The target is an Ig-like domain-containing protein from Pleosporales.

Target sequence: MDSLPAPFAIEIDGSPISKPASDSQDQTHASTGAEPAVFELKNKRLQCDGHVLARALAEDRSFAPKKVWWFKANTAKPIHDVVANKDGDSYQLQFSGAGLMAESGNVYADIMGVNGAKVVLKMQS

Starting binder sequence: GNEEKEEEYEFLLRFFEKRLGVKFSEEEKELIRRGVFKLMDNPRNPSNKIYFLRFVRRVKENPEKVSKEQVLIFRERILDILNQ

A model of the two together, with the target as the first chain:
């Protein structure tokens, strides 16, 4: 699914992904925190407040989890697509096949699937 | 020792072939072997060994939770280790 029908918050192990700072630089590491971002998934772009949440195509080649960044919506940087799969009564996001995780309040893509983070999409009604 | 590393290599190779439905060439098997041994002996980036061993444990304990894509990523990253 390249788009979802409603806005949503994302919680990782019970902590919501925080909205981007209004003055964020292009490519700022995403974090969890008290002010939840409200996302829309449209045409494989996970959008919030003039930004997109994504993996950069330029990543190191290690086995470690990969940082998940805020990019400006008009970024010229190449980024990975985000898609959703139906998961029971909810959805699961994939960042080029990877689920999300958080470590020390920072958001990563778990490319090896080894961290087992519980990711919940809180659909806005 | 070398016996432990050889066991890990053989286990991973068999799992990869089964999950992907392929047989690797002898050349590709040797490259994978060298990459596994380098990761276990002296990885340039110590975090690589940590995540490699976590992946191996996941394959051993919950093989059904390991996707084809994760196997392909793992193989690609192993070969990248030889280029570092």
């Amino acid at each position: 699914m390249d788009s979802l029908p409603a806005p949503f918050a994302i919680e990782i192990d019970g902590s919501p992904i925080s909205k981007p700072a209004s003055d964020s630089q292009d490519q700022t590491h995403a974090s969890t925190g008290a002010e939840p971002a409200v996302f829309e998934l449209k045409n494989k772009r996970l959008q919030c407040d003039g930004h997109v949440l994504a993996r950069a195509l330029a990543e190191d080649r290690s086995f470690a989890p990969k940082k998940v960044w805020w990019f400006k919506a008009n970024t010229a940087k190449p980024i990975h697509d985000v898609v959703a799969n139906k998961d029971g009564d909810s959805y699961q996001l994939q960042f080029s096949g990877a689920g999300l995780m958080a470590e020390s309040g920072n958001v990563y893509a778990d490319i090896m699937g080894v961290n087992g983070a519980k990711v919940v999409l809180k659909m806005q009604s | 020792g070398n016996e432990e590393k050889e066991e890990e290599y053989e286990f991973l190779l068999r799992f990869f072939e089964k999950r992907l439905g392929v047989k690797f060439s002898e050349e590709e098997k040797e490259l994978i072997r060298r990459g596994v041994f380098k990761l276990m002996d002296n990885p340039r980036n110590p975090s690589n060994k940590i995540y490699f061993l976590r992946f191996v444990r996941r394959v051993k304990e919950n093989p059904e939770k390991v996707s084809k894509e994760q196997v392909l990523i793992f193989r690609e990253r192993i070969l990248d280790i030889l280029n570092q």

All structures and binding outcomes here are computed predictions, with no experimental measurement behind them.

What happens when the starting binder takes S47M and R58I, both in helix 3?

By the model, this variant is less likely to bind. Binder S47 only grazes target A64, while R58 lies against target G113 and V114 and hydrogen-bonds to the G113 backbone. Isoleucine cannot supply that bond, but the variant has no reliable placement on the target, and neither mutation can be blamed alone. The start remains the working design.

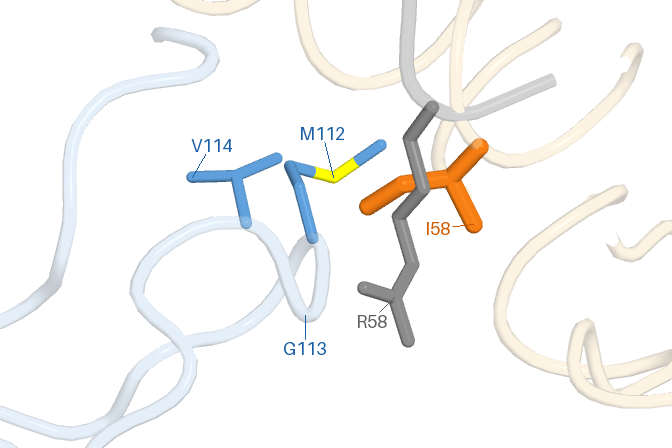
R58I near target M112, G113 and V114, with the old side chain gray, the new one orange and target residues blue. These views use one predicted model apiece and draw its polar contacts as dashes; some don't hold up in repeat predictions, and the text doesn't count them.

How does S47I fare together with Q70E in helix 4?

The model rates the pair far less likely to bind. Binder Q70 originally rests against target M112, and glutamate may put an unwelcome charge beside that nonpolar side chain. The new contacts are uncertain, and S47I could contribute too. Neither mutation is kept.

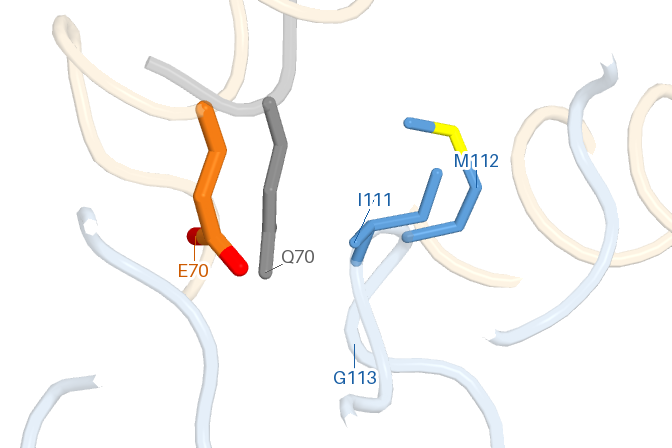
Q70E beside target I111, M112 and G113.

What about R58P with F74I?

Binding becomes far less likely in the model, which cannot settle how the proteins meet. Proline removes the binder arginine's reach to target G113 and V114 and may distort helix 3. In helix 4, isoleucine replaces a ring that touches target F63 and M112. Either could be costly, and both are dropped.

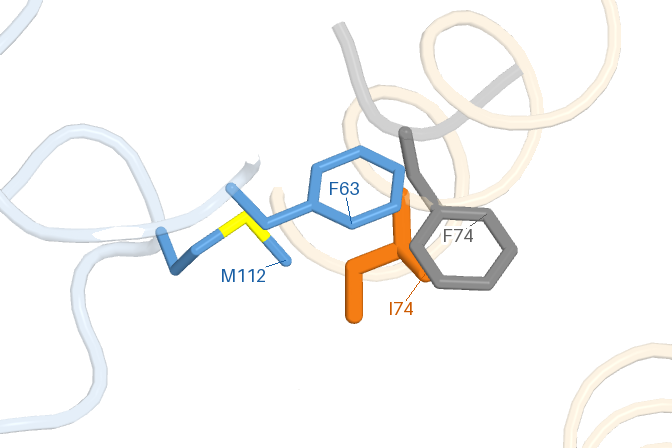
F74I with target F63 and M112.

Does N42D, in a binder loop, make a difference?

It leaves the design less likely to bind, by the model, and is discarded. N42 has no lasting contact with the target, and the variant's position is uncertain, so contacts do not explain the result.

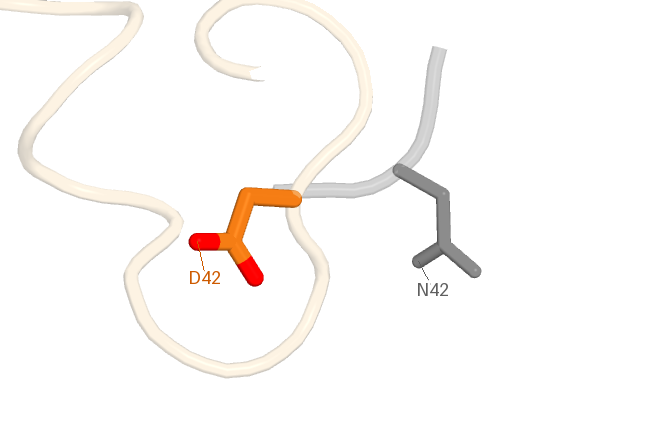
N42D, with no target residue close enough to draw.

What do two tryptophans, R54W and Q70W, do?

They make predicted binding far less likely. In the working design, R54 on helix 3 leans on target V114 and Q70 on target M112. The bulky rings may crowd this target loop, though there is no dependable complex to confirm it and their effects are not separated. The working design stays unchanged.

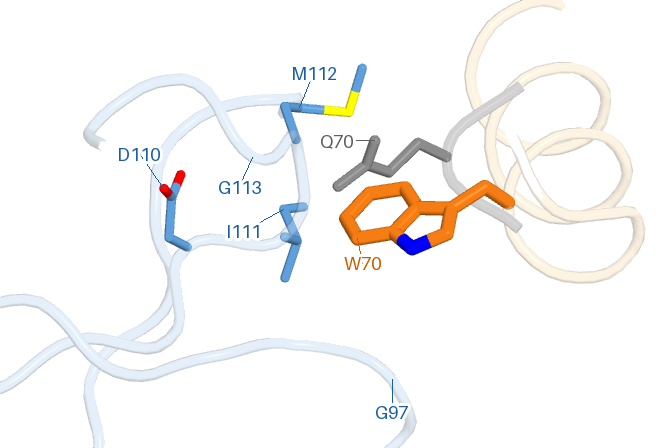
Q70W among target G97, D110, I111, M112 and G113.

How does the binder respond to F74K alone?

It is far less likely to bind, according to the model, so F74 stays. The phenylalanine sits against target F63 and M112, both nonpolar. The variant cannot be placed with confidence, but a reasonable inference is that lysine gives up the ring's close fit and brings charge into a greasy patch.

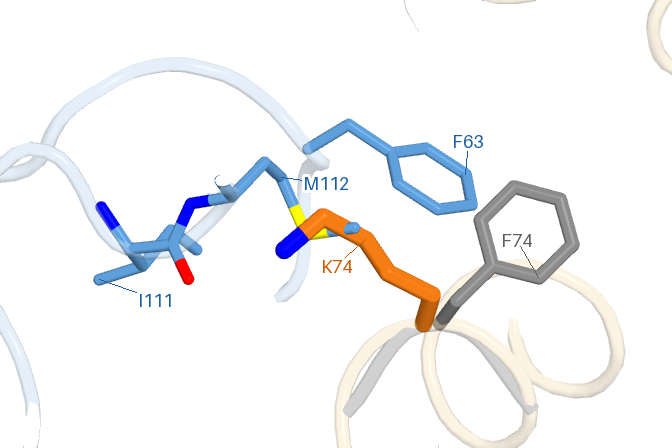
F74K, laid onto the earlier design's pose, with target F63, I111 and M112.

What if binder R58 becomes methionine, R58M?

The modelled chance of binding is about the same. Methionine still lies along target G113 and V114, although the hydrogen bond to the G113 backbone disappears. This suggests that a long, flexible side chain matters more here than the bond, which also fits the poorer variants containing isoleucine or proline. The working design keeps R58.

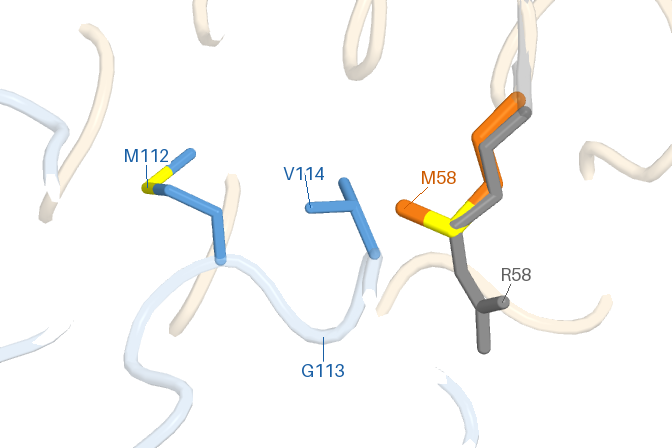
R58M next to target M112, G113 and V114.

What comes of Y51L in helix 3?

The model finds this variant far less likely to bind and gives it no trustworthy position. Binder Y51 spreads across target F63, A64 and P65. Leucine is hydrophobic but shorter and not flat, so it probably cannot cover the same surface. The mutation is set aside.

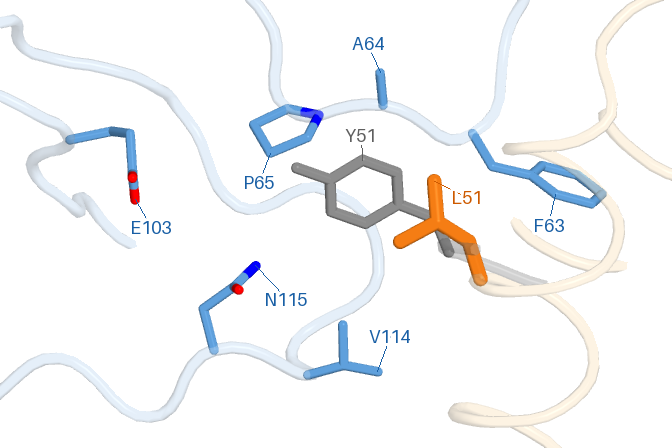
Y51L with target residues including F63, A64, P65 and V114.

How do L39D and F74Y behave together?

With both, the design is far less likely to bind in the model, and neither is retained. Binder L39, in helix 2, and F74 both touch target F63, with F74 also meeting M112. Adding a carboxylate and a hydroxyl may make the surroundings of that target ring too polar. The new arrangement is unresolved, as is each mutation's share of the loss.

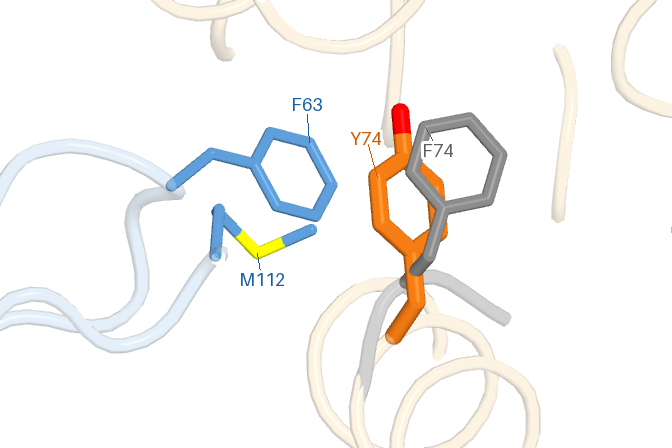
F74Y alongside target F63 and M112.

What does Y51R do?

Predicted binding is far less likely, so Y51 stays. No reliable fit emerges to replace the tyrosine's contacts with target F63, A64 and P65. Since neither a long charged side chain nor the hydrophobic leucine substitutes, the aromatic ring appears to be what this position needs.

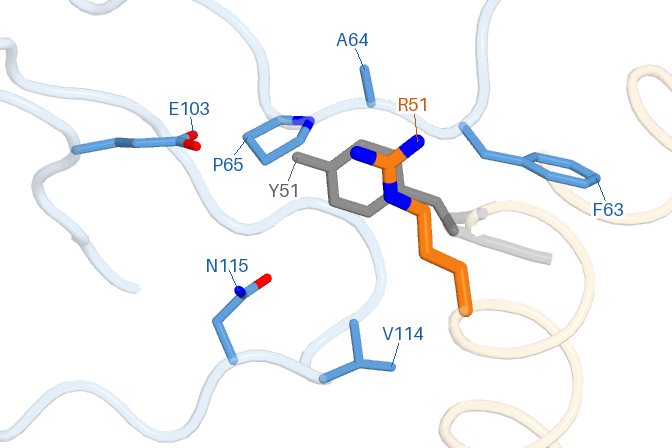
Y51R with target F63, A64, P65, E103, V114 and N115.

What follows from reversing a charge in helix 4 with R77E?

The variant is far less likely to bind, by the model. Binder R77 lies near the like charges of target R55 and R61, so glutamate might seem a natural match. However, R77 also presses against target R61 and F63 and hydrogen-bonds to the S62 backbone. The shorter acid, whose contacts cannot be established, may cover this surface poorly and sit badly beside F63. It is not adopted.

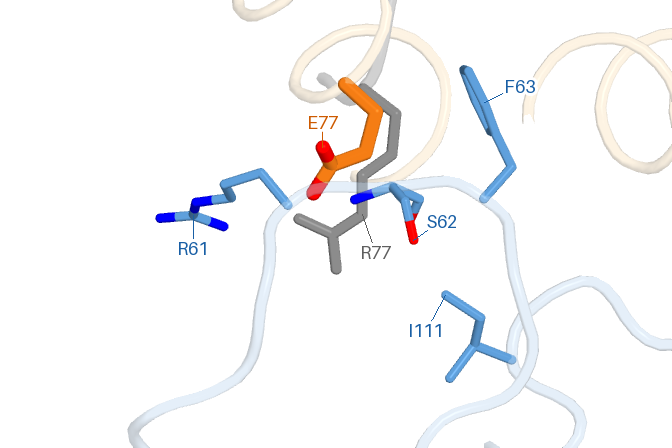
R77E near target R61, S62, F63 and I111.

And the binder loop mutation N45D?

The model judges it about as likely to bind as the working design. N45 only brushes target S62, and aspartate makes no persistent contact, so that light touch seems dispensable. N45 remains.

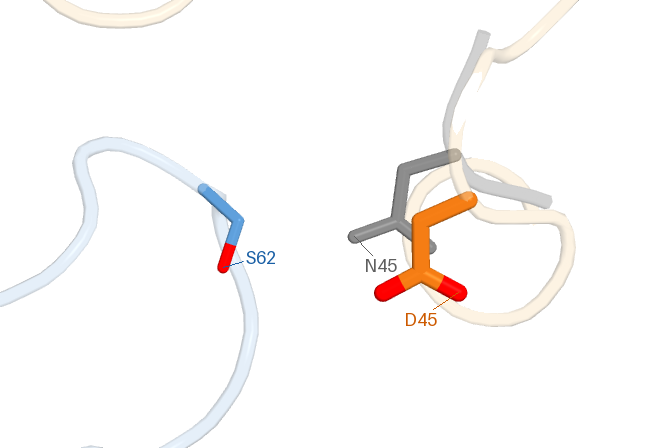
N45D beside target S62.

What is the effect of E7R in helix 1?

This variant is more likely to bind, by the model, and becomes the working design. Neither side chain at position 7 stays in contact with the target. Elsewhere, binder I73 gains contact with target I111, while binder F74 loses target M112 and binder I78 loses target F63. The benefit may come indirectly from altered charge or helix packing, but the contacts do not settle it.

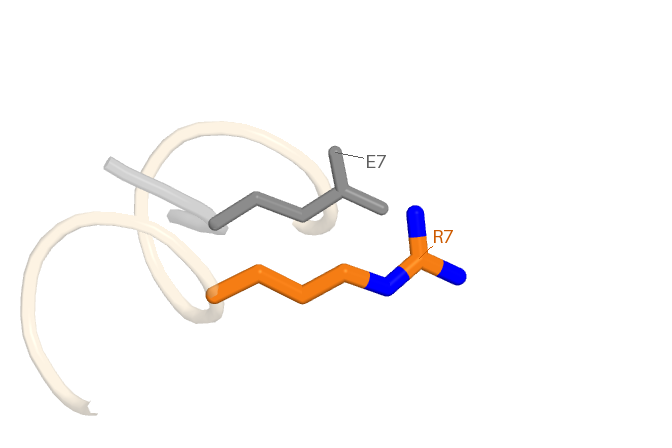
E7R, with no target residue near enough to show.

What happens on adding E8A and E10R to the same helix?

Binding is predicted to be less likely, and the pair is dropped. Neither position engages the target before or after. Binder F74 regains target M112 and binder E76 settles against target R61, while binder I73 loses its contact with M112. These mixed shifts offer no clear cause, but more positive charge on helix 1 does not automatically help.

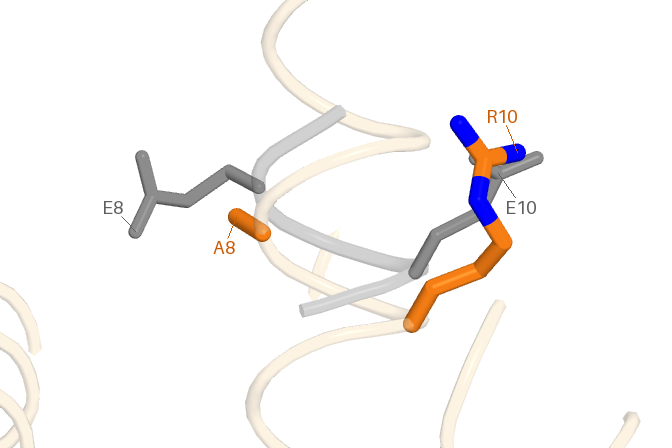
E8A and E10R, with no target residue within drawing range.

How does Q70E fare by itself?

By the model, it makes the design far less likely to bind, and Q70 is retained. In the working design, this glutamine touches target M112 and G113, whereas the variant has no well-defined position. Glutamate is almost the same shape, so the likely problem is its charge against a methionine and the neighbouring backbone. This mutation could by itself account for the earlier loss with S47I.

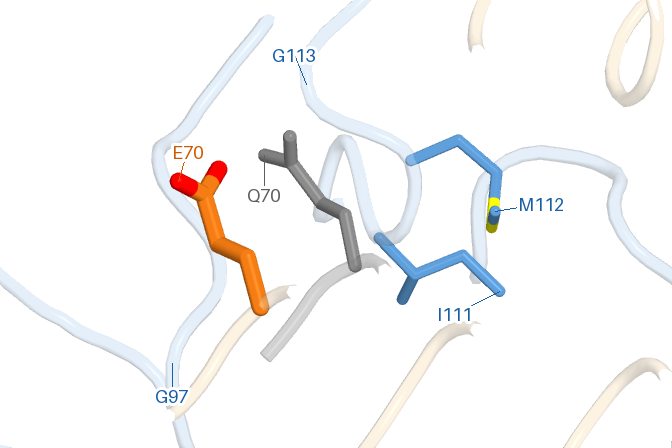
Q70E with target G97, I111, M112 and G113.

What does L72R in helix 4 change?

The model makes binding more likely, and L72R joins E7R in the working design. Neither leucine nor arginine holds a target contact here. Binder I78 returns to target F63, however, and binder R77 is no longer close to the like charge of target R55. A small adjustment in how helix 4 sits could explain the gain.

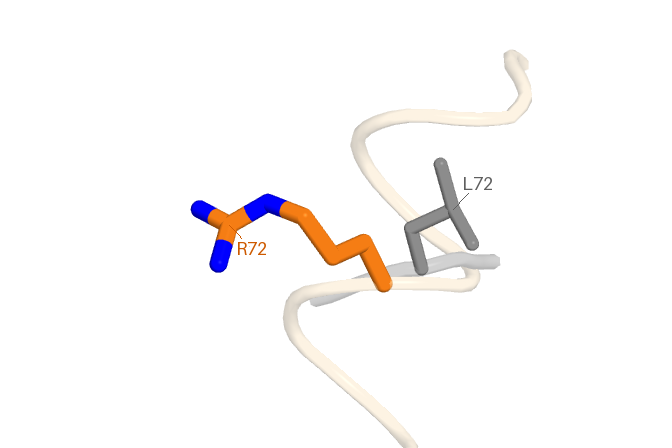
L72R, with no target residue close enough to appear.

How does E8A do when paired with R77Y?

Together they are more likely to bind, in the model's estimate, and both enter the working design. Binder position 8 remains out of contact. Y77 lies against target R61, S62 and F63, giving up arginine's hydrogen bond to the S62 backbone but removing a positive charge beside R61. Binder R58 also picks up target V114, and binder I73 picks up target F63. Tyrosine plausibly relieves repulsion while covering surface that glutamate could not, though its effect is not isolated from that of E8A.

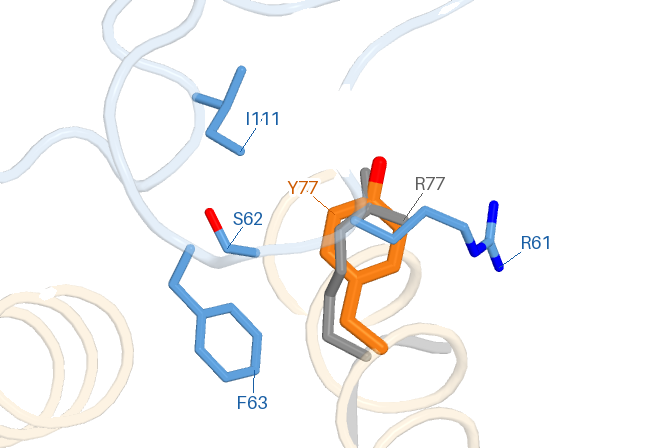
R77Y among target R61, S62, F63 and I111.

Does I50M in helix 3 matter?

The predicted likelihood of binding is essentially unchanged. Although it neighbours binder Y51, position 50 has no sustained target contact as either isoleucine or methionine, which fits the neutral result. The working design keeps I50.

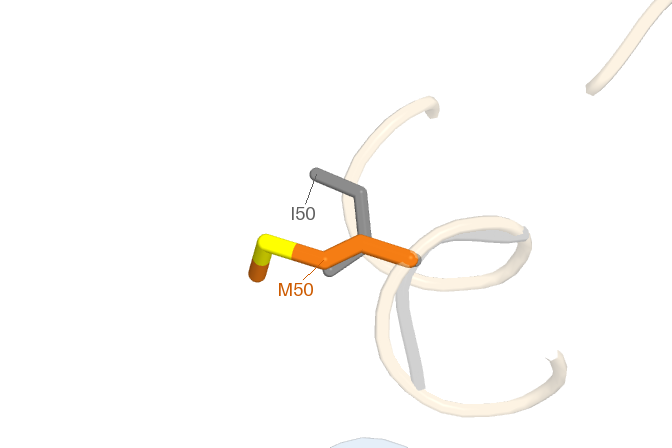
I50M, with no target residue near enough to draw.

What results from E61K in binder helix 3 combined with Q70E?

The variant is far less likely to bind, by the model, and is not kept. Binder E61 has no regular target partner, while Q70 rests on target M112, and the mutated complex is too uncertain to read. Q70E was already damaging alone, making it the likelier cause, while the effect of E61K remains unknown.

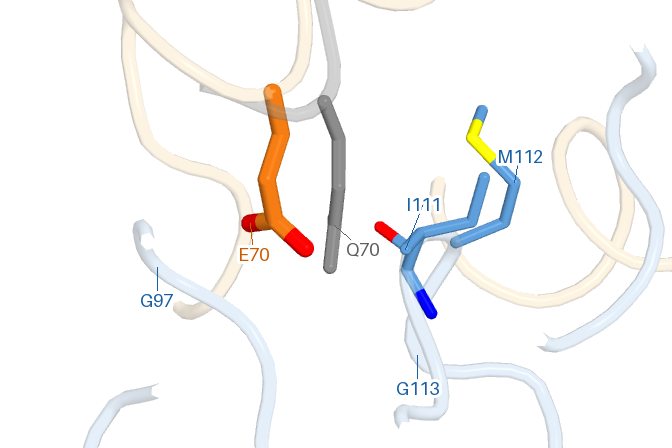
Q70E, laid onto the earlier design's pose, with target G97, I111, M112 and G113.

Which design comes out best overall?

It is the working design carrying E7R, E8A, L72R and R77Y. The model rates it far more likely to bind than the start and is confident of its interface.

Final sequence: GNEEKERAYEFLLRFFEKRLGVKFSEEEKELIRRGVFKLMDNPRNPSNKIYFLRFVRRVKENPEKVSKEQVRIFREYILDILNQ

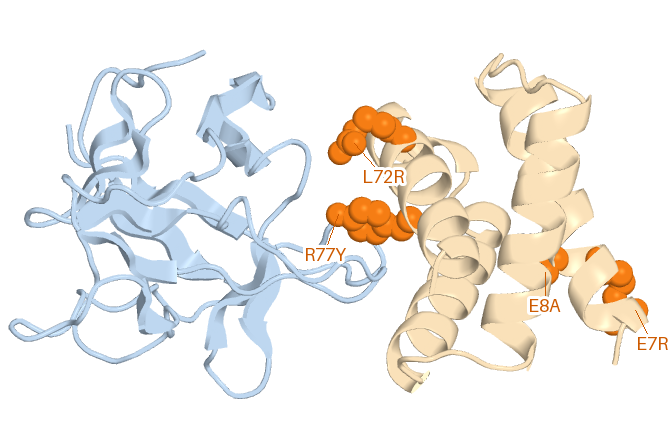
The whole final complex, with the target pale blue, the binder pale orange and side chains that differ from the start as orange spheres.

What does this target want from a binder?

The predictions favor a largely nonpolar face that covers two target loops, R61 to P65 and I111 to V114. Target F63 is the centrepiece, surrounded by binder L39, Y51, F52, I73, F74, Y77 and I78, with its backbone hydrogen-bonded to binder N48. Single mutations support keeping the aromatic rings of Y51 and F74. At binder position 77, tyrosine appears to suit the site, though it is tested only alongside E8A. Nearby, binder E76 and D80 form salt bridges with target R61, which no mutation tests directly.

On the other loop, target M112 meets binder F55, Q70 and I73, and target V114 meets binder Y51, R54 and R58. The predictions favor neutral glutamine at position 70 and a long, flexible side chain, arginine or methionine, at 58. Away from the interface they favor arginine at 7 and 72, apparently for indirect reasons.

They disfavor leucine or arginine at binder position 51, lysine at 74, aspartate at 42 and glutamate at 70 or 77, even where a nearby target arginine makes an acid look attractive. Variants with aspartate at 39, proline at 58 or tryptophans at 54 and 70 also fare badly, although that evidence comes only from paired mutations.